Substitutions in a minibinder against a VapC family toxin

The binder covered a largely hydrophobic surface of helices and strands, dotted with charged residues, on a type II toxin-antitoxin system VapC family toxin from Nostocales. All structures and binding outcomes here came from computation, not experiment.

Target sequence: MSDERLFLDTVFIQALLNKRDQYHALARAFLPRVRAAAEVWVTEAVLVEVGNALSAVNRPTAVQFIQQCYNTANLKVVAVDTLLLNRALQLYSDSYLAPLWINHKLVKKSVKL

Starting binder: MSFAEKAFEAFIKLLILVANVPNEEELVKEVKSFMKEIDKMAEEEKSELARSGGSGLEAAEVSEAAEKLRKRAISVLLQGYIIYEQ

Folding the sequences together gives this model.
């Protein structure tokens, strides 16, 4: 438990911060595991996405959460500069995944390959 | 537990798994495995709805929930590359 590494994603953070989110209770139940983890990782790109997603719903909560990320001992915020992004994009471009926009249903045959 | 809740819990497990992979190849593998798992869970749920008299609307809601999390898994892949390349 204390040796865990976790990644935070926008869907989880939105569920945690918005009481009306259908996953709010599940996200809250997972929070003790996040607090106990040895390392929790989040990129600044995800934090910006959170700010955008909560802008109309609860902007003050988004600001508070984002600021708290920089002041939480087990939470590591990754700054994203051009060099880092370009290296990540090369790996991403080389990854084989079925195109999401074509196909949610029709692409099942392709994904099996 | 609803399909949406089971799918969200599987997504949370993905967030743990991708934080612990040793390299970029394993990151892709875990994301692909999650996408197969969500598709399988969605198909099983739609089959159960069909057996129990569920509506086409309910089946569409299952497909939409699965699609939302598949899209997020692609974003998780990119964010994982960013984390591991620093």
């Amino acid at each position: 438990m204390s040796d865990e590494r976790l990644f935070l994603d926008t869907v989880f953070i939105q569920a945690l911060l918005n009481k009306r989110d259908q996953y709010h209770a599940l996200a809250r139940a997972f929070l003790p595991r996040v607090r106990a983890a040895a390392e929790v990782w989040v990129t600044e790109a995800v934090l910006v996405e959170v700010g955008n997603a909560l802008s109309a719903v609860n902007r003050p909560t988004a600001v508070q959460f984002i600021q708290q990320c920089y002041n939480t001992a087990n939470l590591k915020v990754v700054a994203v500069d051009t060099l880092l992004l370009n290296r990540a994009l090369q790996l991403y471009s080389d990854s084989y995944l079925a195109p999401l926009w074509i196909n949610h249903k029709l692409v099942k045959k392709s994904v099996k390959l | 537990m609803s399909f949406a809740e089971k799918a969200f819990e599987a997504f949370i497990k993905l967030l743990i798994l991708v934080a612990n992979v040793p390299n970029e190849e394993e990151l892709v593998k875990e994301v692909k495995s999650f996408m197969k798992e969500i598709d399988k869970m969605a198909e099983e749920e739609k089959s159960e709805l069909a057996r129990s008299g569920g509506s086409g609307l309910e089946a569409a809601e299952v497909s939409e929930a699965a699609e939302k999390l598949r899209k997020r898994a692609i974003s998780v892949l990119l964010q994982g590359y960013i984390i591991y390349e620093q």

The binder had three helices, with the first and third making most of the contact. Each variant was built on and compared with the best design so far, called the template.

The first variant combined N20E and Y81E. Binder Asn20 had hydrogen-bonded to the backbone of target Arg5, while Tyr81 lay against target Ala88, Leu91 and Tyr92 and hydrogen-bonded to Ser95. Swapping in the pair was predicted to leave a far weaker binder. No reliable complex emerged. Putting a charge on a hydrophobic patch was a plausible cost, though the substitutions were not separated.

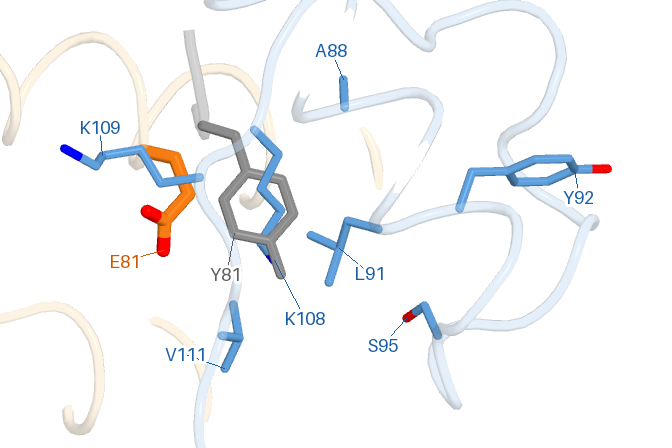
Y81E, with the old side chain gray, the new one orange, and target residues including Ala88, Leu91, Tyr92 and Ser95 blue. Dashes in these pictures mark polar contacts in a single prediction; some don't hold up in repeat predictions, and the text doesn't count them.

Next came I16V and E67K. Ile16, in the binder's first helix, had rested on target Leu6 and Phe30; Glu67, in the third, had no consistent partner. The modelled complex bound more tightly than the template, and both substitutions were carried forward. Val16 only grazed target Glu4, Arg5, Leu6 and Arg33, and Lys67 found no lasting contact, so the interface did not explain the gain.

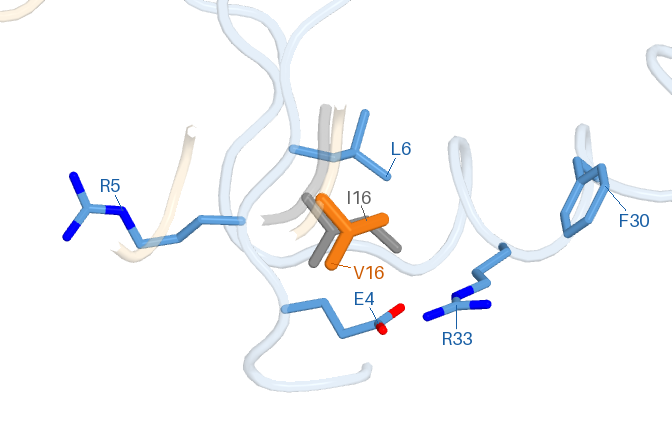
I16V beside target Glu4, Arg5, Leu6, Phe30 and Arg33.

V21A and A60L changed a binder loop residue and a third-helix residue, neither in regular contact with the target. In the predictions, the pair appeared to compromise binding severely. Neither new side chain engaged the target, although binder Glu85 picked up target Leu84. The binder's own packing may have suffered.

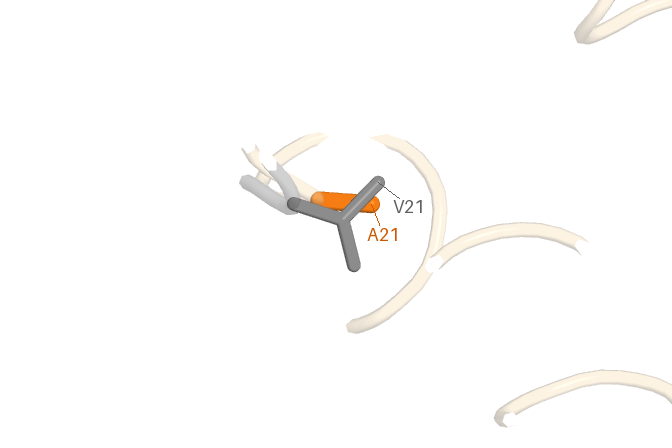
V21A, with no target residue near enough to draw.

F8M was paired with L78Y. Binder Phe8 had nestled among target Val11, Phe12, Ala15, Tyr23, Leu26 and Ala27, and Leu78 against target Ala88 and Tyr92. This mutant looked like a large step backward in predicted binding. Met8 lost both alanines, Tyr78 traded target Tyr92 for Leu85, and binder Glu24 left target Leu91. Flexible methionine probably filled the pocket less well than a ring, and tyrosine may have been too bulky.

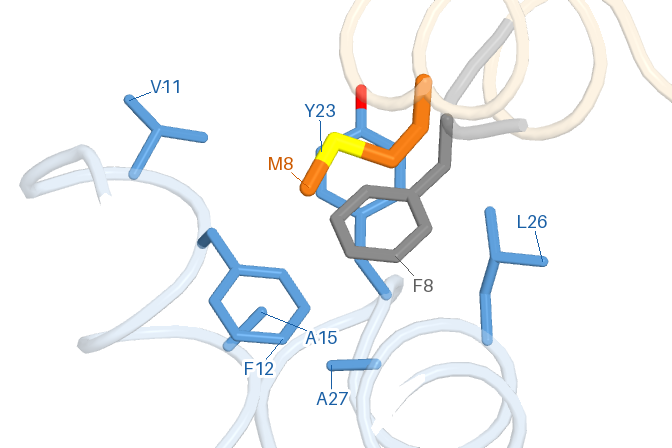
F8M among target Val11, Phe12, Ala15, Tyr23, Leu26 and Ala27.

S63V replaced a third-helix serine that had no persistent target contact. Against the template, predicted binding was stronger, and the substitution was kept. Val63 made no persistent contact either, so any benefit from its added hydrophobicity was presumably indirect.

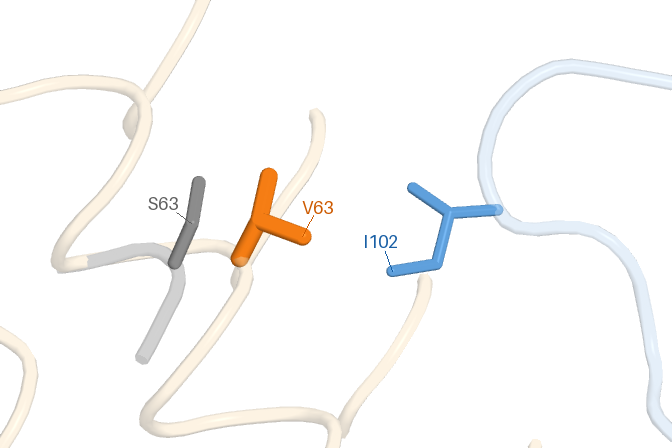
S63V near target Ile102.

R70M and S75K both fell in the binder's third helix, where Arg70 had brushed target Leu100 and Ile102, and Ser75 had brushed target Asp9. With both made, binding was expected to be much poorer. The variant could not be placed on the target with confidence. Lysine might have complemented the aspartate's charge, but perhaps lacked room; the old, light contacts offered little explanation.

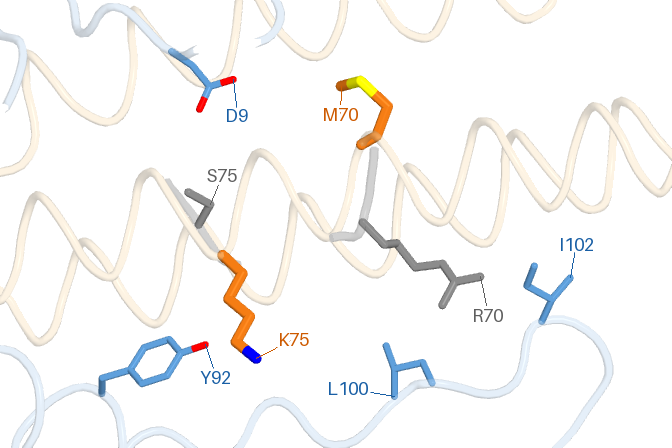
R70M and S75K laid onto the template's pose, with target Asp9, Tyr92, Leu100 and Ile102.

L15N and A19G altered the end of the first helix. Binder Leu15 had shared a backbone hydrogen bond with target Phe7 and leaned on Phe7 and Asp9. Binder Ala19 had sat against target Arg5, Leu6 and Phe7, hydrogen-bonding to Arg5 through its backbone. Introducing the pair gave a weaker binder in the models. Asn15 kept its hold on Phe7 but lost Asp9, and Gly19 merely skimmed its former partners, though binder Val16 settled onto target Leu6. Less nonpolar surface against the target strand was a likely cause.

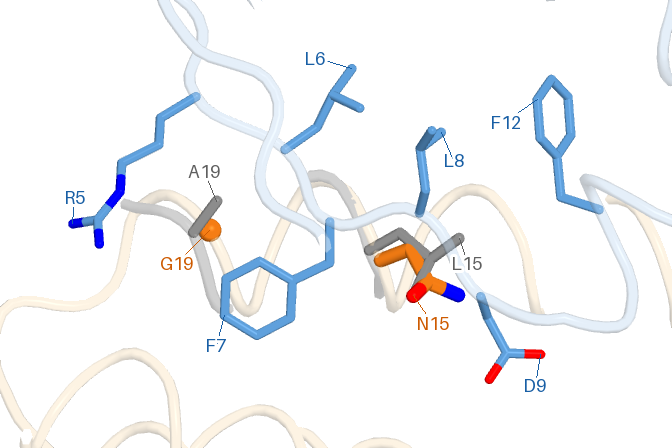
L15N and A19G along target Arg5, Leu6, Phe7 and Asp9.

I82F and E85D followed. Binder Ile82 had fitted among target Thr43, Val80, Leu84 and Ala88, while Glu85 touched target Leu91 and hydrogen-bonded to Arg87 through its backbone. The complex was computed to bind far less tightly than the template. Phe82 added target Leu85, and Asp85 met Leu84 and formed a salt bridge with Arg87. However, binder Tyr81 switched its hydrogen bond from target Ser95 to the Leu91 backbone, and binder Tyr84 and Gln86 lost contacts. The larger ring may have displaced the helix end.

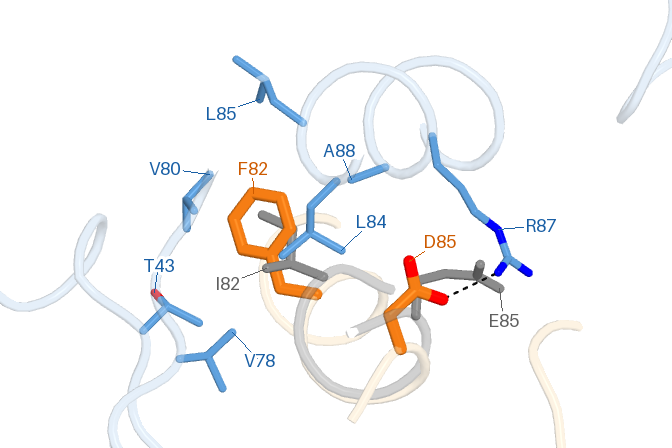
I82F and E85D with target Thr43, Val80, Leu84, Leu85, Arg87 and Ala88.

E5F and E9N replaced first-helix glutamates that both lay against target Leu26. Together they appeared to cut predicted binding sharply. Phe5 still met Leu26, but Asn9 did not, and binder Phe8, Glu24 and Lys32 lost target Phe12, Leu91 and Leu97, respectively. Such scattered losses suggested that the whole binder had shifted.

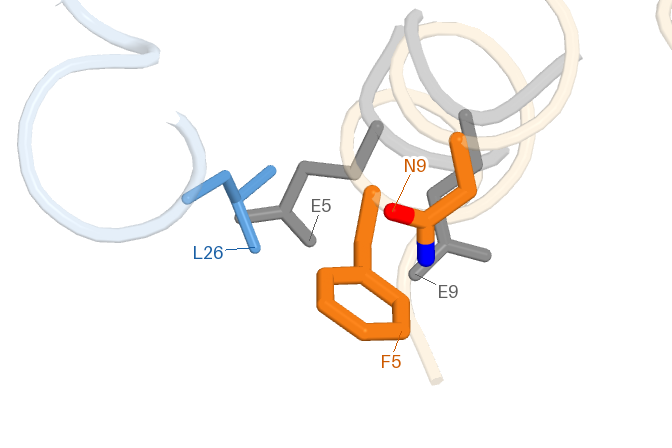
E5F and E9N beside target Leu26.

L15I came with R72E. Binder Leu15 had lain along target Phe7 and Asp9, and Arg72 had formed salt bridges with target Asp9 and Glu49 while touching Val11. The mutant looked like a setback for computed binding. Ile15 retained only the backbone hydrogen bond, and Glu72 put a negative charge near both acidic residues. Repulsion and looser packing probably outweighed small contact gains elsewhere.

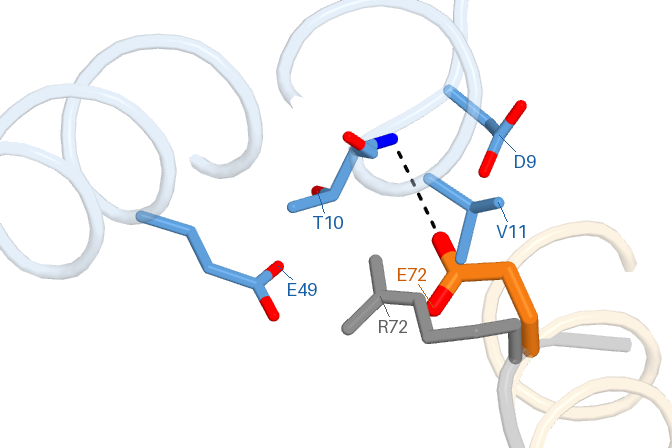
R72E with target Asp9, Thr10, Val11 and Glu49.

L15V and N20E changed the binder residues that hydrogen-bonded to the backbones of target Phe7 and Arg5. Relative to the template, modelled binding was far weaker. Both bonds disappeared: Val15 still touched Phe7, while Glu20 only skirted target Glu4 and Arg5. Binder Ala19 and Tyr84 also left Phe7. Every replacement for Leu15 had lost the Asp9 contact, suggesting that leucine's shape mattered, though none was tested alone.

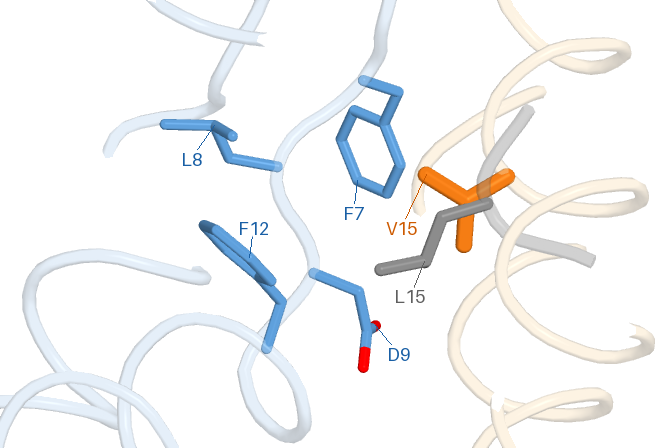
L15V near target Phe7, Leu8, Asp9 and Phe12.

V18L was combined with A66L. Binder Val18 had touched target Phe7, and Ala66 had no regular partner. With these in place, binding was predicted to be much poorer. Leu18 still touched Phe7 and Leu66 stayed clear of the target, leaving the drop unexplained by contacts. The extra bulk may have crowded the binder's helices.

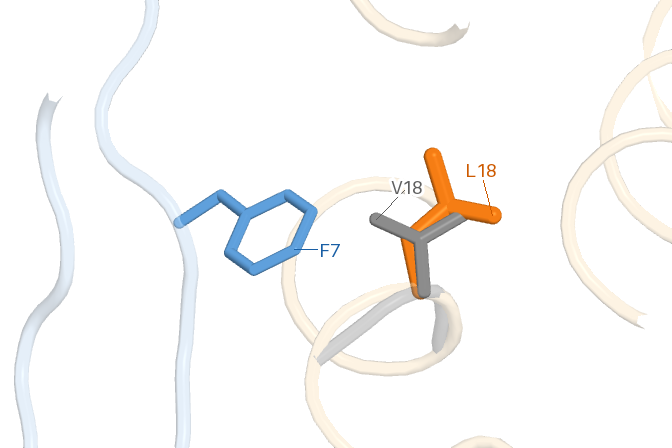
V18L beside target Phe7.

F8L and Q79F changed both main helices. Binder Phe8 had occupied the pocket around target Phe12 and Tyr23, and Gln79 had hydrogen-bonded to target Thr43 and touched Val46. Swapping in both was expected to leave a much weaker binder. No dependable binding arrangement was found. Leucine, like methionine, may have underfilled the pocket, and phenylalanine could not supply glutamine's side-chain hydrogen bond.

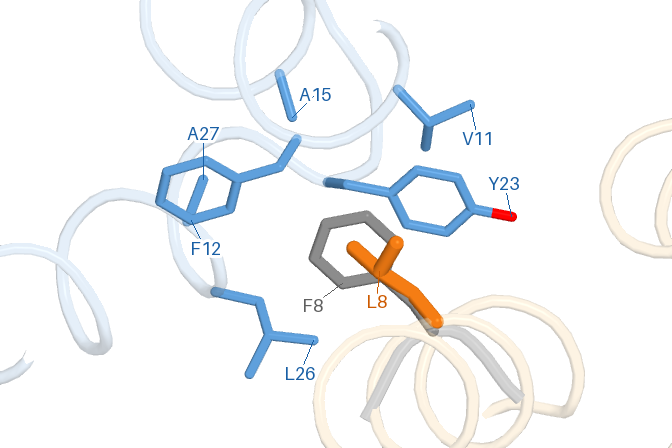
F8L among target Val11, Phe12, Ala15, Tyr23, Leu26 and Ala27.

A50K changed a second-helix alanine with no consistent target contact. The predicted complex bound about as tightly as the template, which was retained. Lys50 also stayed off the target and probably faced solvent.

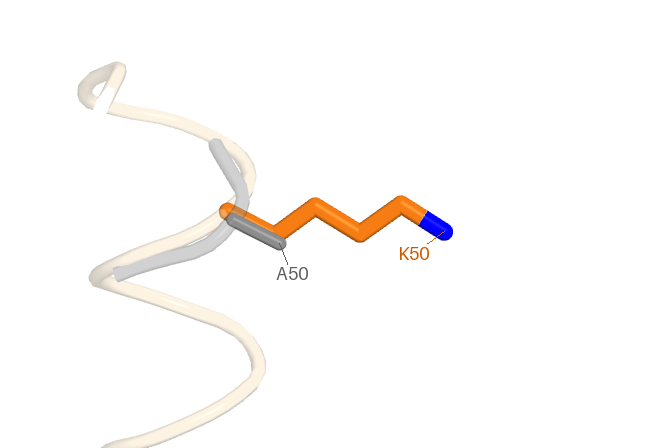
A50K, with no target residue within drawing range.

E43I replaced a second-helix glutamate that also lacked a regular partner. In the computation it appeared roughly neutral for binding and was not adopted. Ile43 reached target Leu106, but this peripheral hydrophobic contact apparently added little.

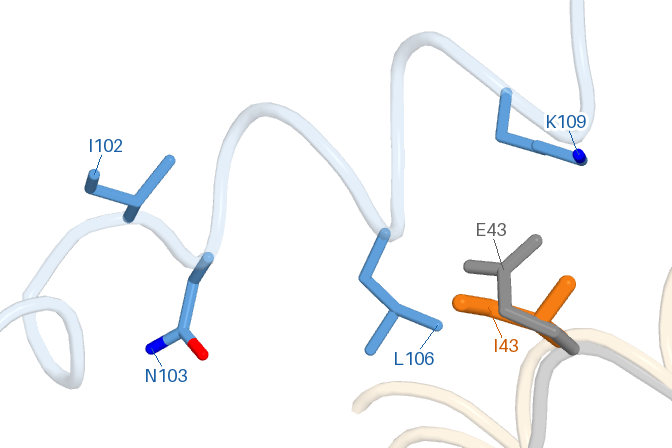
E43I near target Ile102, Asn103, Leu106 and Lys109.

L77S changed a third-helix leucine that had pressed against target Tyr92 and Leu97. The mutant looked like a major step backward in modelled binding. Ser77 hardly reached either residue, and a new contact between binder Val28 and target Ser95 did not compensate. As a lone substitution, it pointed directly to the value of hydrophobic bulk here.

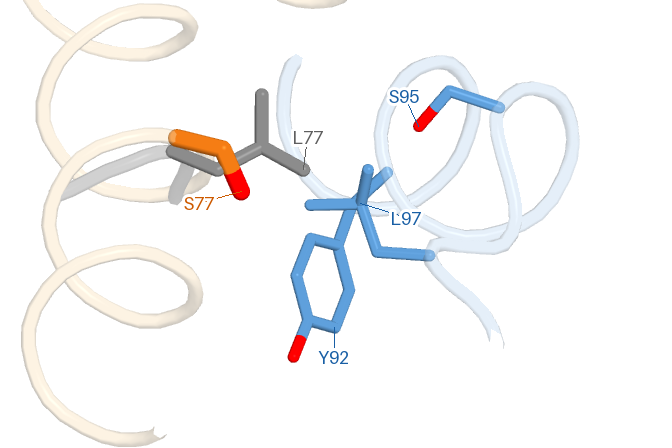
L77S with target Tyr92, Ser95 and Leu97.

E43D was paired with L78P. Binder Glu43 had no stable partner, whereas Leu78 had rested on target Ala88 and Tyr92. Compared with the template, predicted binding was far weaker. The models gave no trustworthy complex. Since position 43 had tolerated isoleucine, helix-breaking proline was the likelier cause; like tyrosine, it probably could not reproduce leucine's fit.

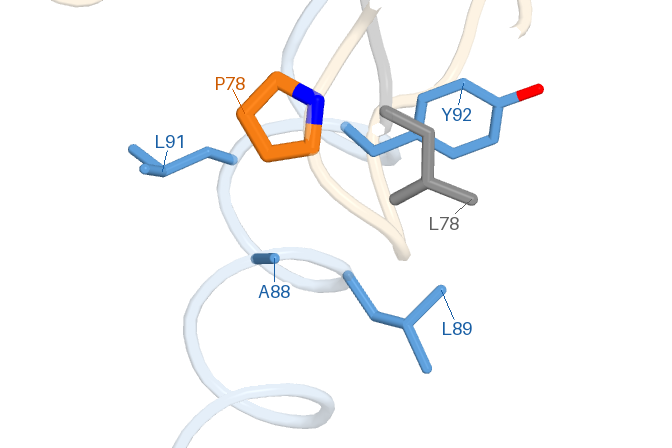
L78P laid onto the template's pose, with target Ala88, Leu89, Leu91 and Tyr92.

I12L came with K32N. Binder Ile12 had contacted target Phe12 and Phe30, and Lys32, in the second helix, had touched target Leu97. With both made, binding was expected to be better, and the variant became the template. Leu12 kept both phenylalanines, while Asn32 kept Leu97 and hydrogen-bonded to the backbone of target Tyr96 and Ala98. Binder Val16, Met35 and Arg70 gained target Leu6, Ala98 and Leu100, respectively, although binder Phe8 lost Ala15. The short amide may have anchored the target loop, but its share of the gain was not isolated.

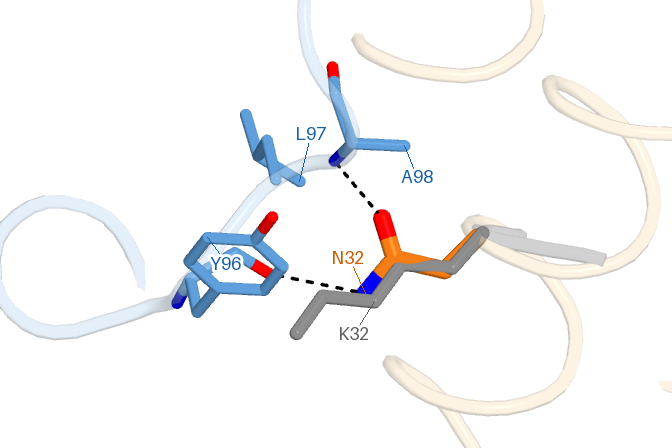
K32N beside target Tyr96, Leu97 and Ala98.

The best design overall carried I12L, I16V, K32N, S63V and E67K. It had a confidently modelled interface and was predicted to bind far better than the starting design.

Final binder: MSFAEKAFEAFLKLLVLVANVPNEEELVKEVNSFMKEIDKMAEEEKSELARSGGSGLEAAEVVEAAKKLRKRAISVLLQGYIIYEQ

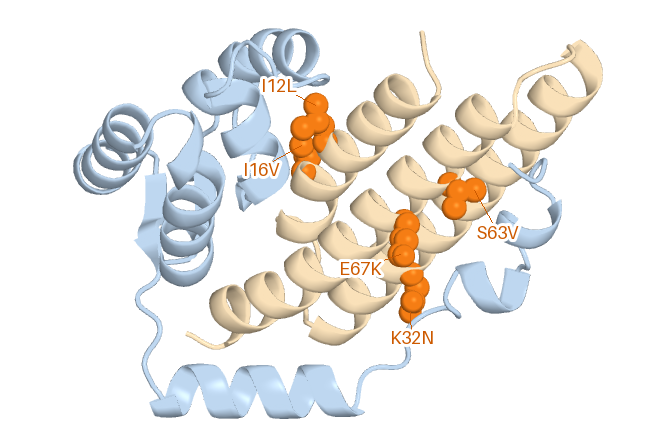
The final complex, with the target pale blue, the binder pale orange and the substituted side chains as orange spheres.

The predictions favored close-fitting hydrophobic side chains at the center of this interface. The clearest case was binder Leu77, against target Tyr92 and Leu97. Paired substitutions also supported an aromatic ring at binder position 8 in the pocket around target Phe12 and Tyr23, Leu15 and Ala19 along the Phe7 strand, and Leu78, Tyr81 and Ile82 around target Ala88.

Among polar contacts, the models favored a positive charge at binder position 72 facing target Asp9 and Glu49, and amides at 20, 32 and 79 to hydrogen-bond with target Arg5, the Tyr96 to Ala98 backbone and Thr43, respectively. They argued against acidic residues facing the acidic pair or the hydrophobic patches, proline in the third helix, and shrinking Leu77 or enlarging its snugly packed neighbors. An added contact did not guarantee better predicted binding, and positions off the interface were not always safe to change.